# Reading a minibinder's interface with TolB, mutation by mutation

The surface we are looking at belongs to the bacterial translocation protein TolB. It offers an exposed strand edge lined with aromatic and other hydrophobic side chains, next to a loop carrying a proline, an aspartate and a lysine. An 81-residue minibinder covers it.

Here is the target: MRANPQATEIAFLMRDDAGVVQLWLISPQGSGLRQLTANRSDIQSAFNWHPSGEWLGFVLENRIALCHARSGAVTFLTAEGESAPSADAIVFSPDGKYLAWMAEWTAIVSC

And here is the starting binder: MSKDIKYGKKSLEEILRSVGWEPIAPGRFVVRLKDERVLHFLRKNESSTPSREEMIEFLRFIFKEFLKISDEEVERILKEF

In silico complex, binder last:
């Protein structure tokens, strides 16, 4: 579980009715539980809040993804077919303009 | 769009390259680690420049924790930024 920077919401990973690992939000008081993401496949990593509190970052479909905290809309920051990121949470810079993550280097298959 | 950042003598790109990072796309760098892992660095938003203090804190963390560069060498490298 991770609180947003404003301490107004708590995010956590939980399976939906279809058994898919999604992001969910709840108030710090334990009310207002809602499903944020509705992906077809599991979120594959831990997650972090963007410092603004407007996005969450995680691995989905072997790509780095950002999810908008209000709408649940997902966008990808990496292309399909790149080396799969690790299951560790991505790291945002304090201003949110930069991020870092780990992935495997596949030297045998490297272009 | 792909603007380098410079506070002092060396720019961000020059600092990253000095510790083995290579550009692979606008605003995106990689460095290989010994255990076949790759550390990626991505500039997500180019509309404003972070403060030097915020960027130094981030780079210090990345260089120490992932690249395993000694405290003394990290400070020497970042002094030029």
């Amino acid at each position: 579980m991770r609180a947003n920077p404003q301490a107004t919401e708590i995010a956590f990973l939980m399976r939906d009715d279809a058994g898919v690992v999604q992001l969910w939000l709840i108030s710090p008081q334990g009310s207002g539980l809602r499903q944020l993401t509705a992906n077809r496949s599991d979120i594959q990593s831990a997650f972090n809040w963007h410092p603004s509190g407007e996005w969450l970052g995680f691995v989905l479909e072997n790509r780095i993804a950002l999810c908008h905290a209000r709408s649940g809309a997902v966008t990808f920051l990496t292309a399909e077919g790149e080396s799969a990121p690790s299951a560790d949470a991505i790291v945002f810079s304090p201003d949110g303009k930069y991020l870092a993550w780990m992935a495997e280097w596949t030297a045998i298959v490297s272009c | 769009m792909s603007k380098d950042i410079k506070y002092g003598k060396k720019s961000l790109e020059e600092i990253l390259r000095s510790v083995g990072w290579e550009p692979i796309a606008p605003g995106r760098f990689v460095v290989r680690l010994k255990d076949e892992r790759v550390l990626h660095f991505l500039r997500k938003n180019e509309s404003s420049t972070p403060s030097r203090e915020e960027m130094i804190e981030f780079l210090r963390f990345i260089f120490k924790e992932f690249l395993k560069i000694s405290d003394e060498e990290v400070e020497r490298i970042l002094k030029e930024f």

However plausible they look, all the structures and binding effects here are computed predictions, not measurements.

The binder's third strand and the following loop form backbone hydrogen bonds with target Lys97, Leu99, Trp101 and Ala103, while several binder side chains gather around target Tyr98. Each trial mutates the parent, meaning the best design so far.

## Trial 1: p.Lys44His

We begin just past the third strand, where binder Lys44 touches target Leu66 and Leu99. The short version for p.Lys44His: likely better binding, so we keep it.

Histidine retains the backbone bond to target Lys97, lies against Leu77 and Lys97 through Leu99, and hydrogen-bonds to the Gly96 backbone. Removing a positive charge near Lys97 may also help.

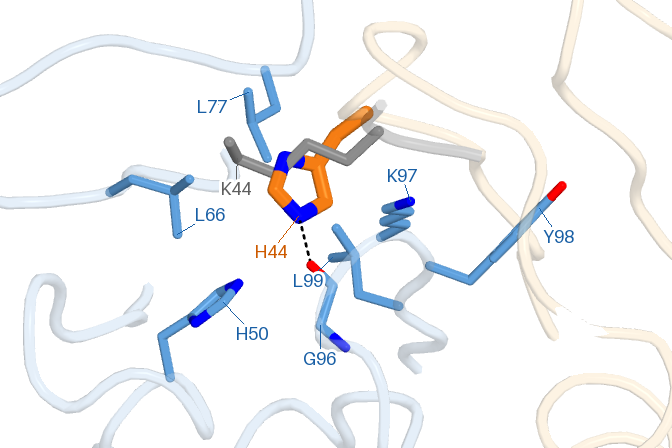
Here is p.Lys44His near target Leu77, Gly96, Lys97 and Leu99, with the old side chain gray, the new one orange and target residues blue. These views use one predicted model apiece and draw its polar contacts as dashes; the text goes by what most predictions agree on, which may be fewer bonds.

## Trial 2: p.Leu39Lys

Binder Leu39, on the third strand, rests against target Met102. For the p.Leu39Lys variant, binding to the target probably deteriorates sharply.

The variant cannot be placed reliably on TolB, so we can only infer that a charge is unwelcome beside this methionine.

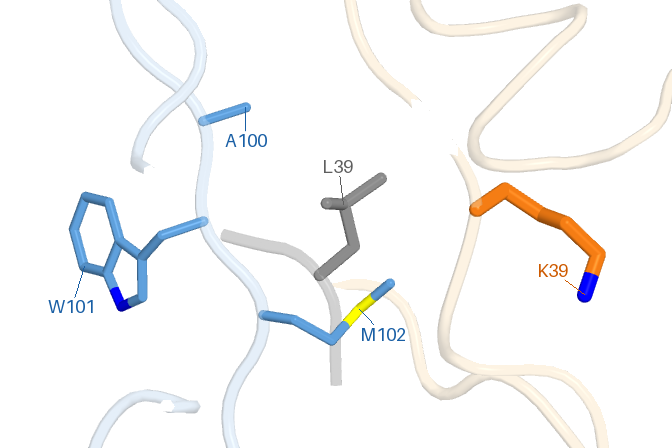
The p.Leu39Lys variant is laid onto the parent's pose beside target Ala100, Trp101 and Met102.

## Trial 3: p.Phe41Leu

Two residues along, binder Phe41 meets target Tyr98. In mutant p.Phe41Leu, predicted target binding is greatly enhanced, and this becomes the parent.

Leucine still touches Tyr98, and binder Leu12 settles against that ring, although binder Arg43 loses its hydrogen bond to it. Perhaps the smaller side chain lets the cluster fit more comfortably.

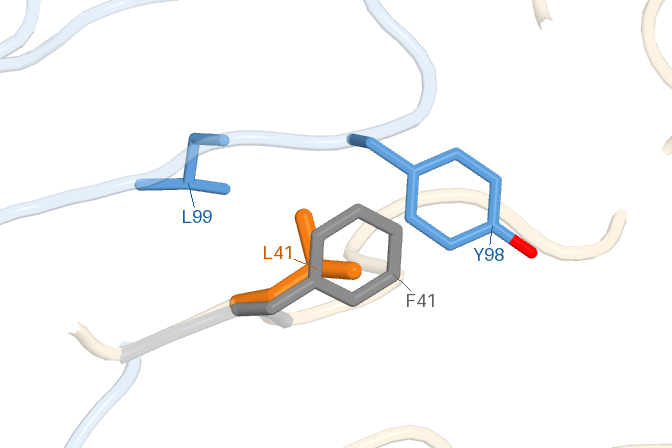
We see p.Phe41Leu beside target Tyr98 and Leu99.

## Trial 4: p.Leu12Lys

Now take Leu12, which reaches target Tyr98 from the binder's first helix. Predicted affinity for the target after p.Leu12Lys: greatly reduced.

Lysine finds no lasting partner, and binder Ile5 also leaves Tyr98. A salt bridge appears between binder Glu54 and target Lys97, but apparently cannot pay for the disturbed hydrophobic cluster.

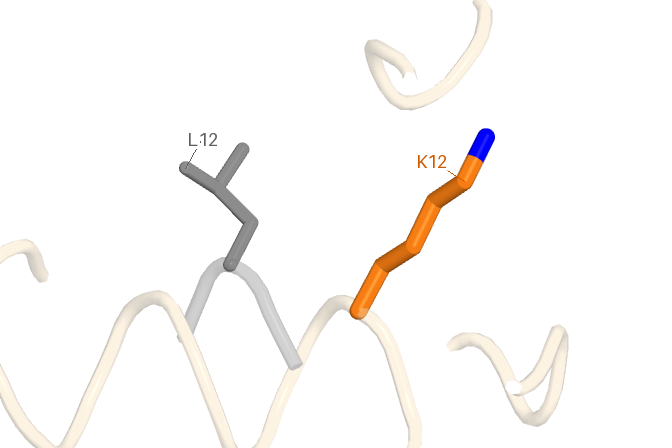
For p.Leu12Lys, the parent is laid onto the new pose, with no target residue close enough to draw.

## Trial 5: p.Arg43Glu/p.Phe58Leu

Binder Arg43, on the third strand, touches target Tyr98, while Phe58, on the second helix, covers target Phe92, Ser93, Pro94 and Tyr98. Probably, this pair of mutations leaves the binder holding the target far less tightly.

Both new residues touch only Tyr98, and binder Asn45 loses its backbone bond to target Lys97. The reversed charge, the lost ring or both could be responsible.

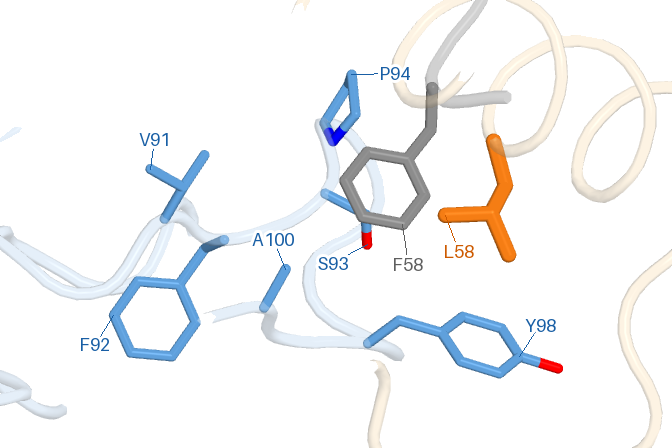
This is p.Phe58Leu near target Phe92, Ser93, Pro94 and Tyr98.

## Trial 6: p.His44Ala/p.Ser48Ala

Back in the binder's loop, His44 touches target Leu77, Lys97 and Leu99, and binder Ser48 hydrogen-bonds to Lys97. The double alanine variant's predicted affinity, set against the parent, comes out about even, so the parent stays.

Ala48 only grazes Lys97, but Ala44 keeps the backbone bond. This suggests that the earlier gain owes more to removing lysine than to histidine's own contacts.

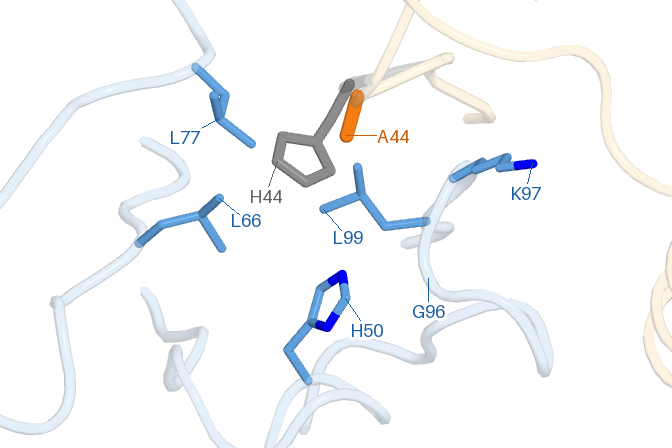
Here is p.His44Ala among target Leu66, Leu77, Lys97 and Leu99.

## Trial 7: p.Arg28Pro/p.Phe58Met

Arg28, on the binder's second strand, forms a salt bridge with target Glu82 and leans on Trp101. Binder Phe58 spans target Phe92 through Pro94, plus Tyr98. The short version for this pair: likely little change in binding, and we keep the parent.

The pose shifts, Pro28 has no stable contact, and Met58 touches only Tyr98. New contacts, including binder Leu41 with target Ala100, may compensate.

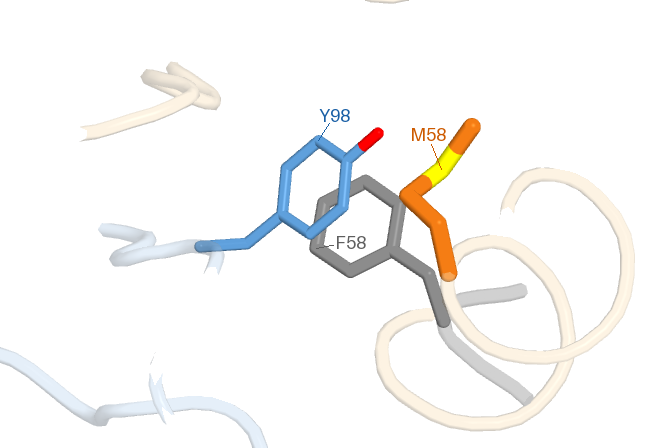
We see p.Phe58Met beside target Tyr98, with the parent laid onto the new pose.

## Trial 8: p.Leu39His/p.Glu54Gln

Binder Leu39 sits on target Met102, and Glu54, on the second helix, lies against the like-charged target Asp95. For this variant, binding to the target probably deteriorates substantially.

Gln54 meets target Pro94. His39 still touches Met102, but binder Leu33 and Phe66 both lose it. As with lysine, I suspect polarity at position 39, though this trial cannot separate the mutations.

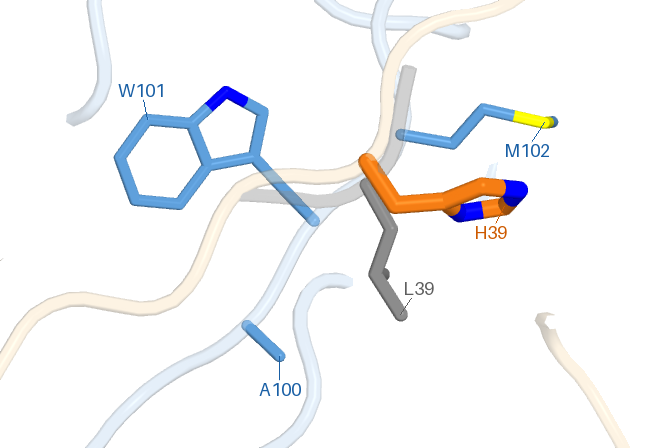
This is p.Leu39His beside target Ala100, Trp101 and Met102.

## Trial 9: p.Met55Tyr

Met55, on the binder's second helix, is another neighbour of target Tyr98. In mutant p.Met55Tyr, predicted target binding is greatly diminished.

Tyrosine touches the same residue, so the contacts don't explain the result. A rigid ring may fit poorly where methionine can flex.

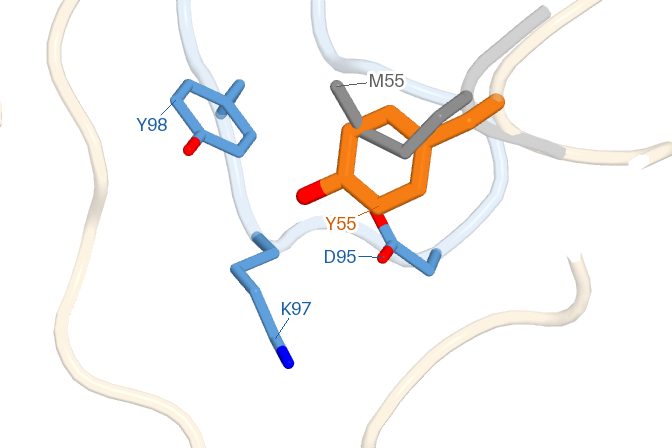
Here is p.Met55Tyr near target Asp95, Lys97 and Tyr98.

## Trial 10: p.Ile5Val/p.Phe61Leu

Ile5, in the binder's opening loop, touches target Tyr98, while Phe61, on its second helix, just brushes target Val91. Expected affinity after these mutations: much reduced.

Val5 no longer holds Tyr98, and Leu61 meets target Pro94. Trimming two hydrophobic side chains may loosen the packing, but we cannot apportion the loss.

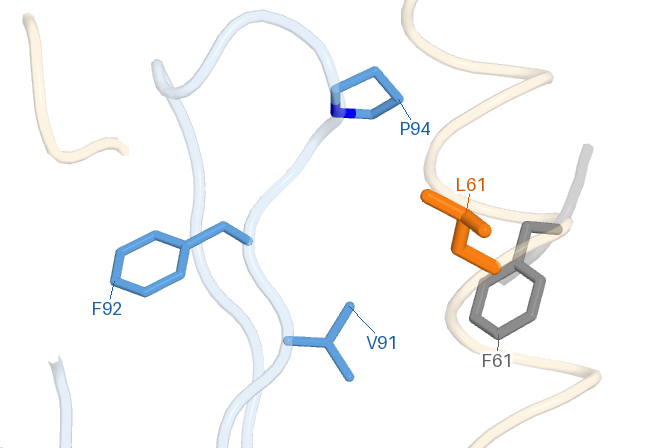
We see p.Phe61Leu near target Val91, Phe92 and Pro94.

## Trial 11: p.Leu12Val

We return to binder Leu12 and its contact with target Tyr98. Probably, p.Leu12Val leaves the binder gripping the target much less tightly.

Valine makes no sustained contact, and binder Asn45 lets go of target Lys97. Hydrophobicity alone seems insufficient, since valine is shorter and less suited to a helix.

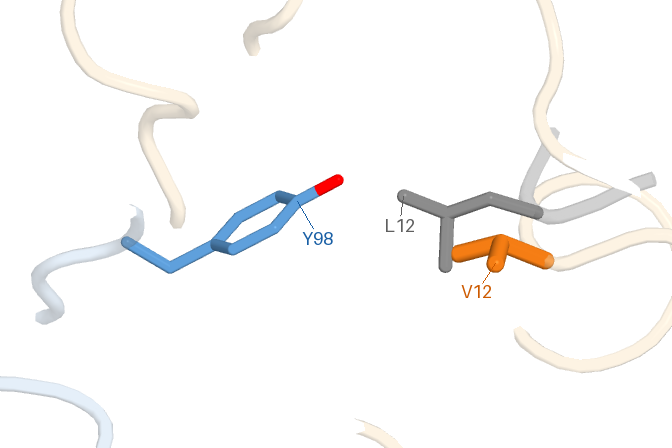
This is p.Leu12Val with target Tyr98.

## Trial 12: p.Val38Lys/p.Leu42Tyr

On the binder's third strand, Val38 touches target Trp105, and Leu42 nestles among target Leu77, Leu99 and Trp101. This variant's modelled affinity, set against the parent, comes out behind.

The backbone bonds survive, but Lys38 loses Trp105, and Tyr42 packs only against Trp101. Strand pairing apparently needs support from well-fitting side chains.

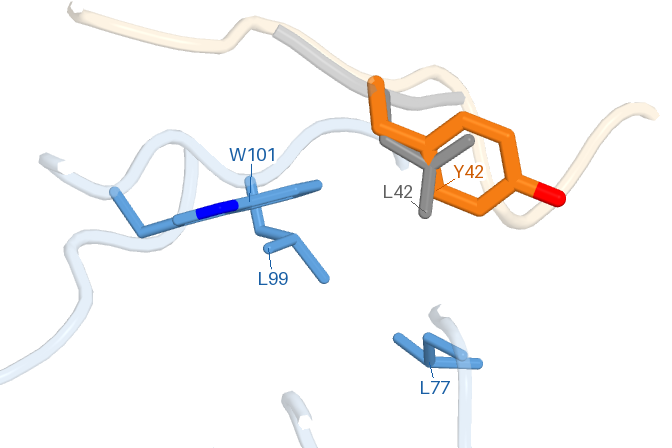
Here is p.Leu42Tyr beside target Leu77, Leu99 and Trp101.

## Trial 13: p.His40Phe/p.His44Arg

Binder His40, on the third strand, pairs with target Trp101, while His44 contacts target Leu77, Lys97 and Leu99. The short version for these mutations: likely much worse binding.

Phe40 adds target Ser83, Ala103 and Ile108, and Arg44 turns to target Leu66. Yet binder Leu39 loses target Met102, and binder Asn45 loses its backbone bond to Lys97. Added bulk or restored charge may unsettle the neighbours.

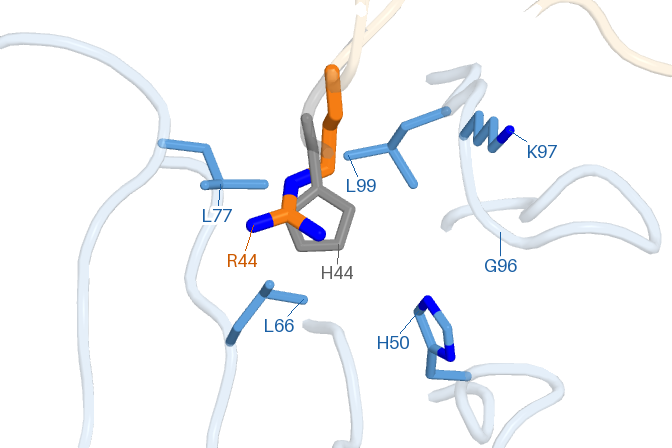
We see p.His44Arg among target Leu66, Leu77, Lys97 and Leu99.

## Trial 14: p.Leu12Phe

Next, binder Leu12, against target Tyr98, becomes aromatic. For the p.Leu12Phe variant, binding to the target probably falls steeply.

Phenylalanine reaches Tyr98, but binder Ile5 loses it, perhaps through crowding. Taken with lysine and valine, this suggests that the position needs leucine's shape as well as its hydrophobicity.

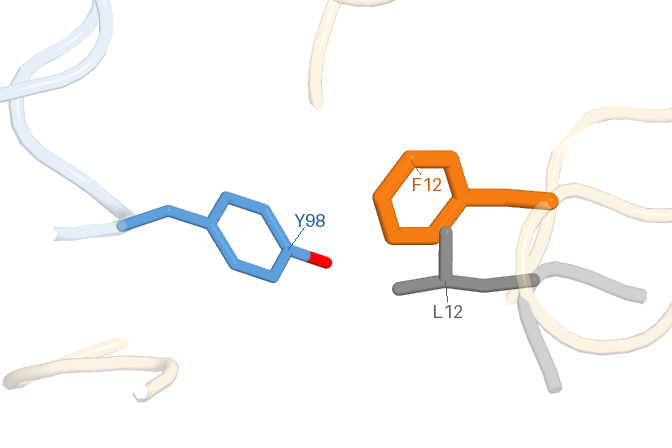
This is p.Leu12Phe with target Tyr98.

## Trial 15: p.Arg28His/p.Glu54Ser

Binder Arg28 contacts target Glu82 and Trp101, and binder Glu54 faces the negative charge of target Asp95. In this double mutant, predicted target binding is enhanced, and we carry both mutations forward.

His28 gives up the salt bridge but keeps Trp101. Ser54 hydrogen-bonds to Asp95's side chain and backbone, and the backbone of binder Ser51 bonds to Asp95 too. Exchanging repulsion for hydrogen bonds is a plausible explanation, although neither mutation is tested alone.

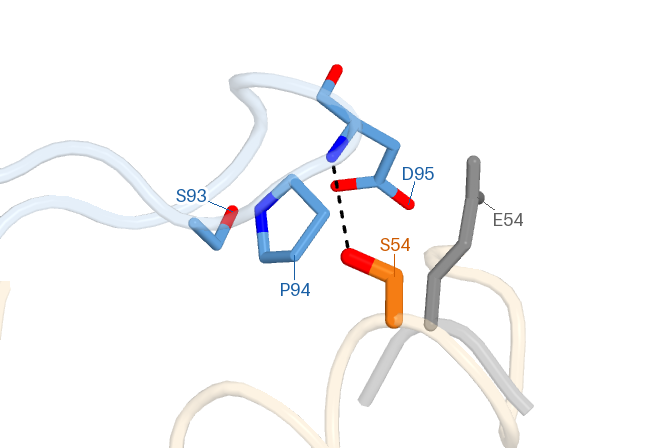
Here is p.Glu54Ser beside target Ser93, Pro94 and Asp95.

## Trial 16: p.His40Ile/p.Ser54Trp

In this parent, His40 lies against target Trp101 and hydrogen-bonds to Thr106, while binder Ser54 bonds to target Asp95. Predicted affinity after these mutations: sharply reduced.

Ile40 touches target Trp101 and Ile108, and Trp54 covers target Pro94 and Asp95. The hydrogen bonds to Thr106 and Asp95 disappear, and the new packing probably cannot replace them.

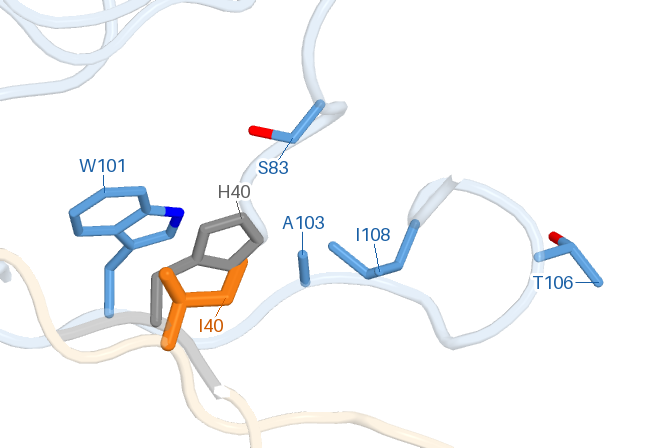
We see p.His40Ile near target Trp101, Thr106 and Ile108.

## The design with p.Arg28His/p.Phe41Leu/p.Lys44His/p.Glu54Ser

The best design overall carries these four mutations. Its interface is modelled with confidence, and it is predicted to bind far better than the start.

Here is its sequence: MSKDIKYGKKSLEEILRSVGWEPIAPGHFVVRLKDERVLHLLRHNESSTPSRESMIEFLRFIFKEFLKISDEEVERILKEF

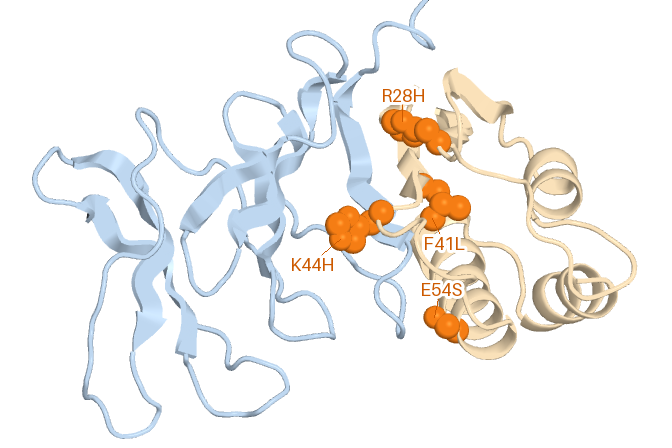
The whole complex shows TolB in pale blue and the binder in pale orange, with side chains that differ from the start as orange spheres.

So what does TolB want from a binder? The predictions favor a strand paired with its exposed edge and supported by closely fitting hydrophobic side chains. Around target Tyr98, that means binder Leu12, Leu41 and Met55, probably helped by Ile5. Binder Leu39 suits target Met102, and binder Leu42 suits the patch of target Leu77, Leu99 and Trp101. Binder Phe58 covers a broad area, though methionine is tolerated there in one combination.

At the margins, where the evidence comes mostly from paired mutations, they favor a small hydrogen-bond donor at binder position 54 facing target Asp95, histidine at binder position 40, and no long, positive side chain at 44. They argue against charge at binder positions 12 and 39, a shorter side chain at 12, and aromatic rings at 12, 41 and 55.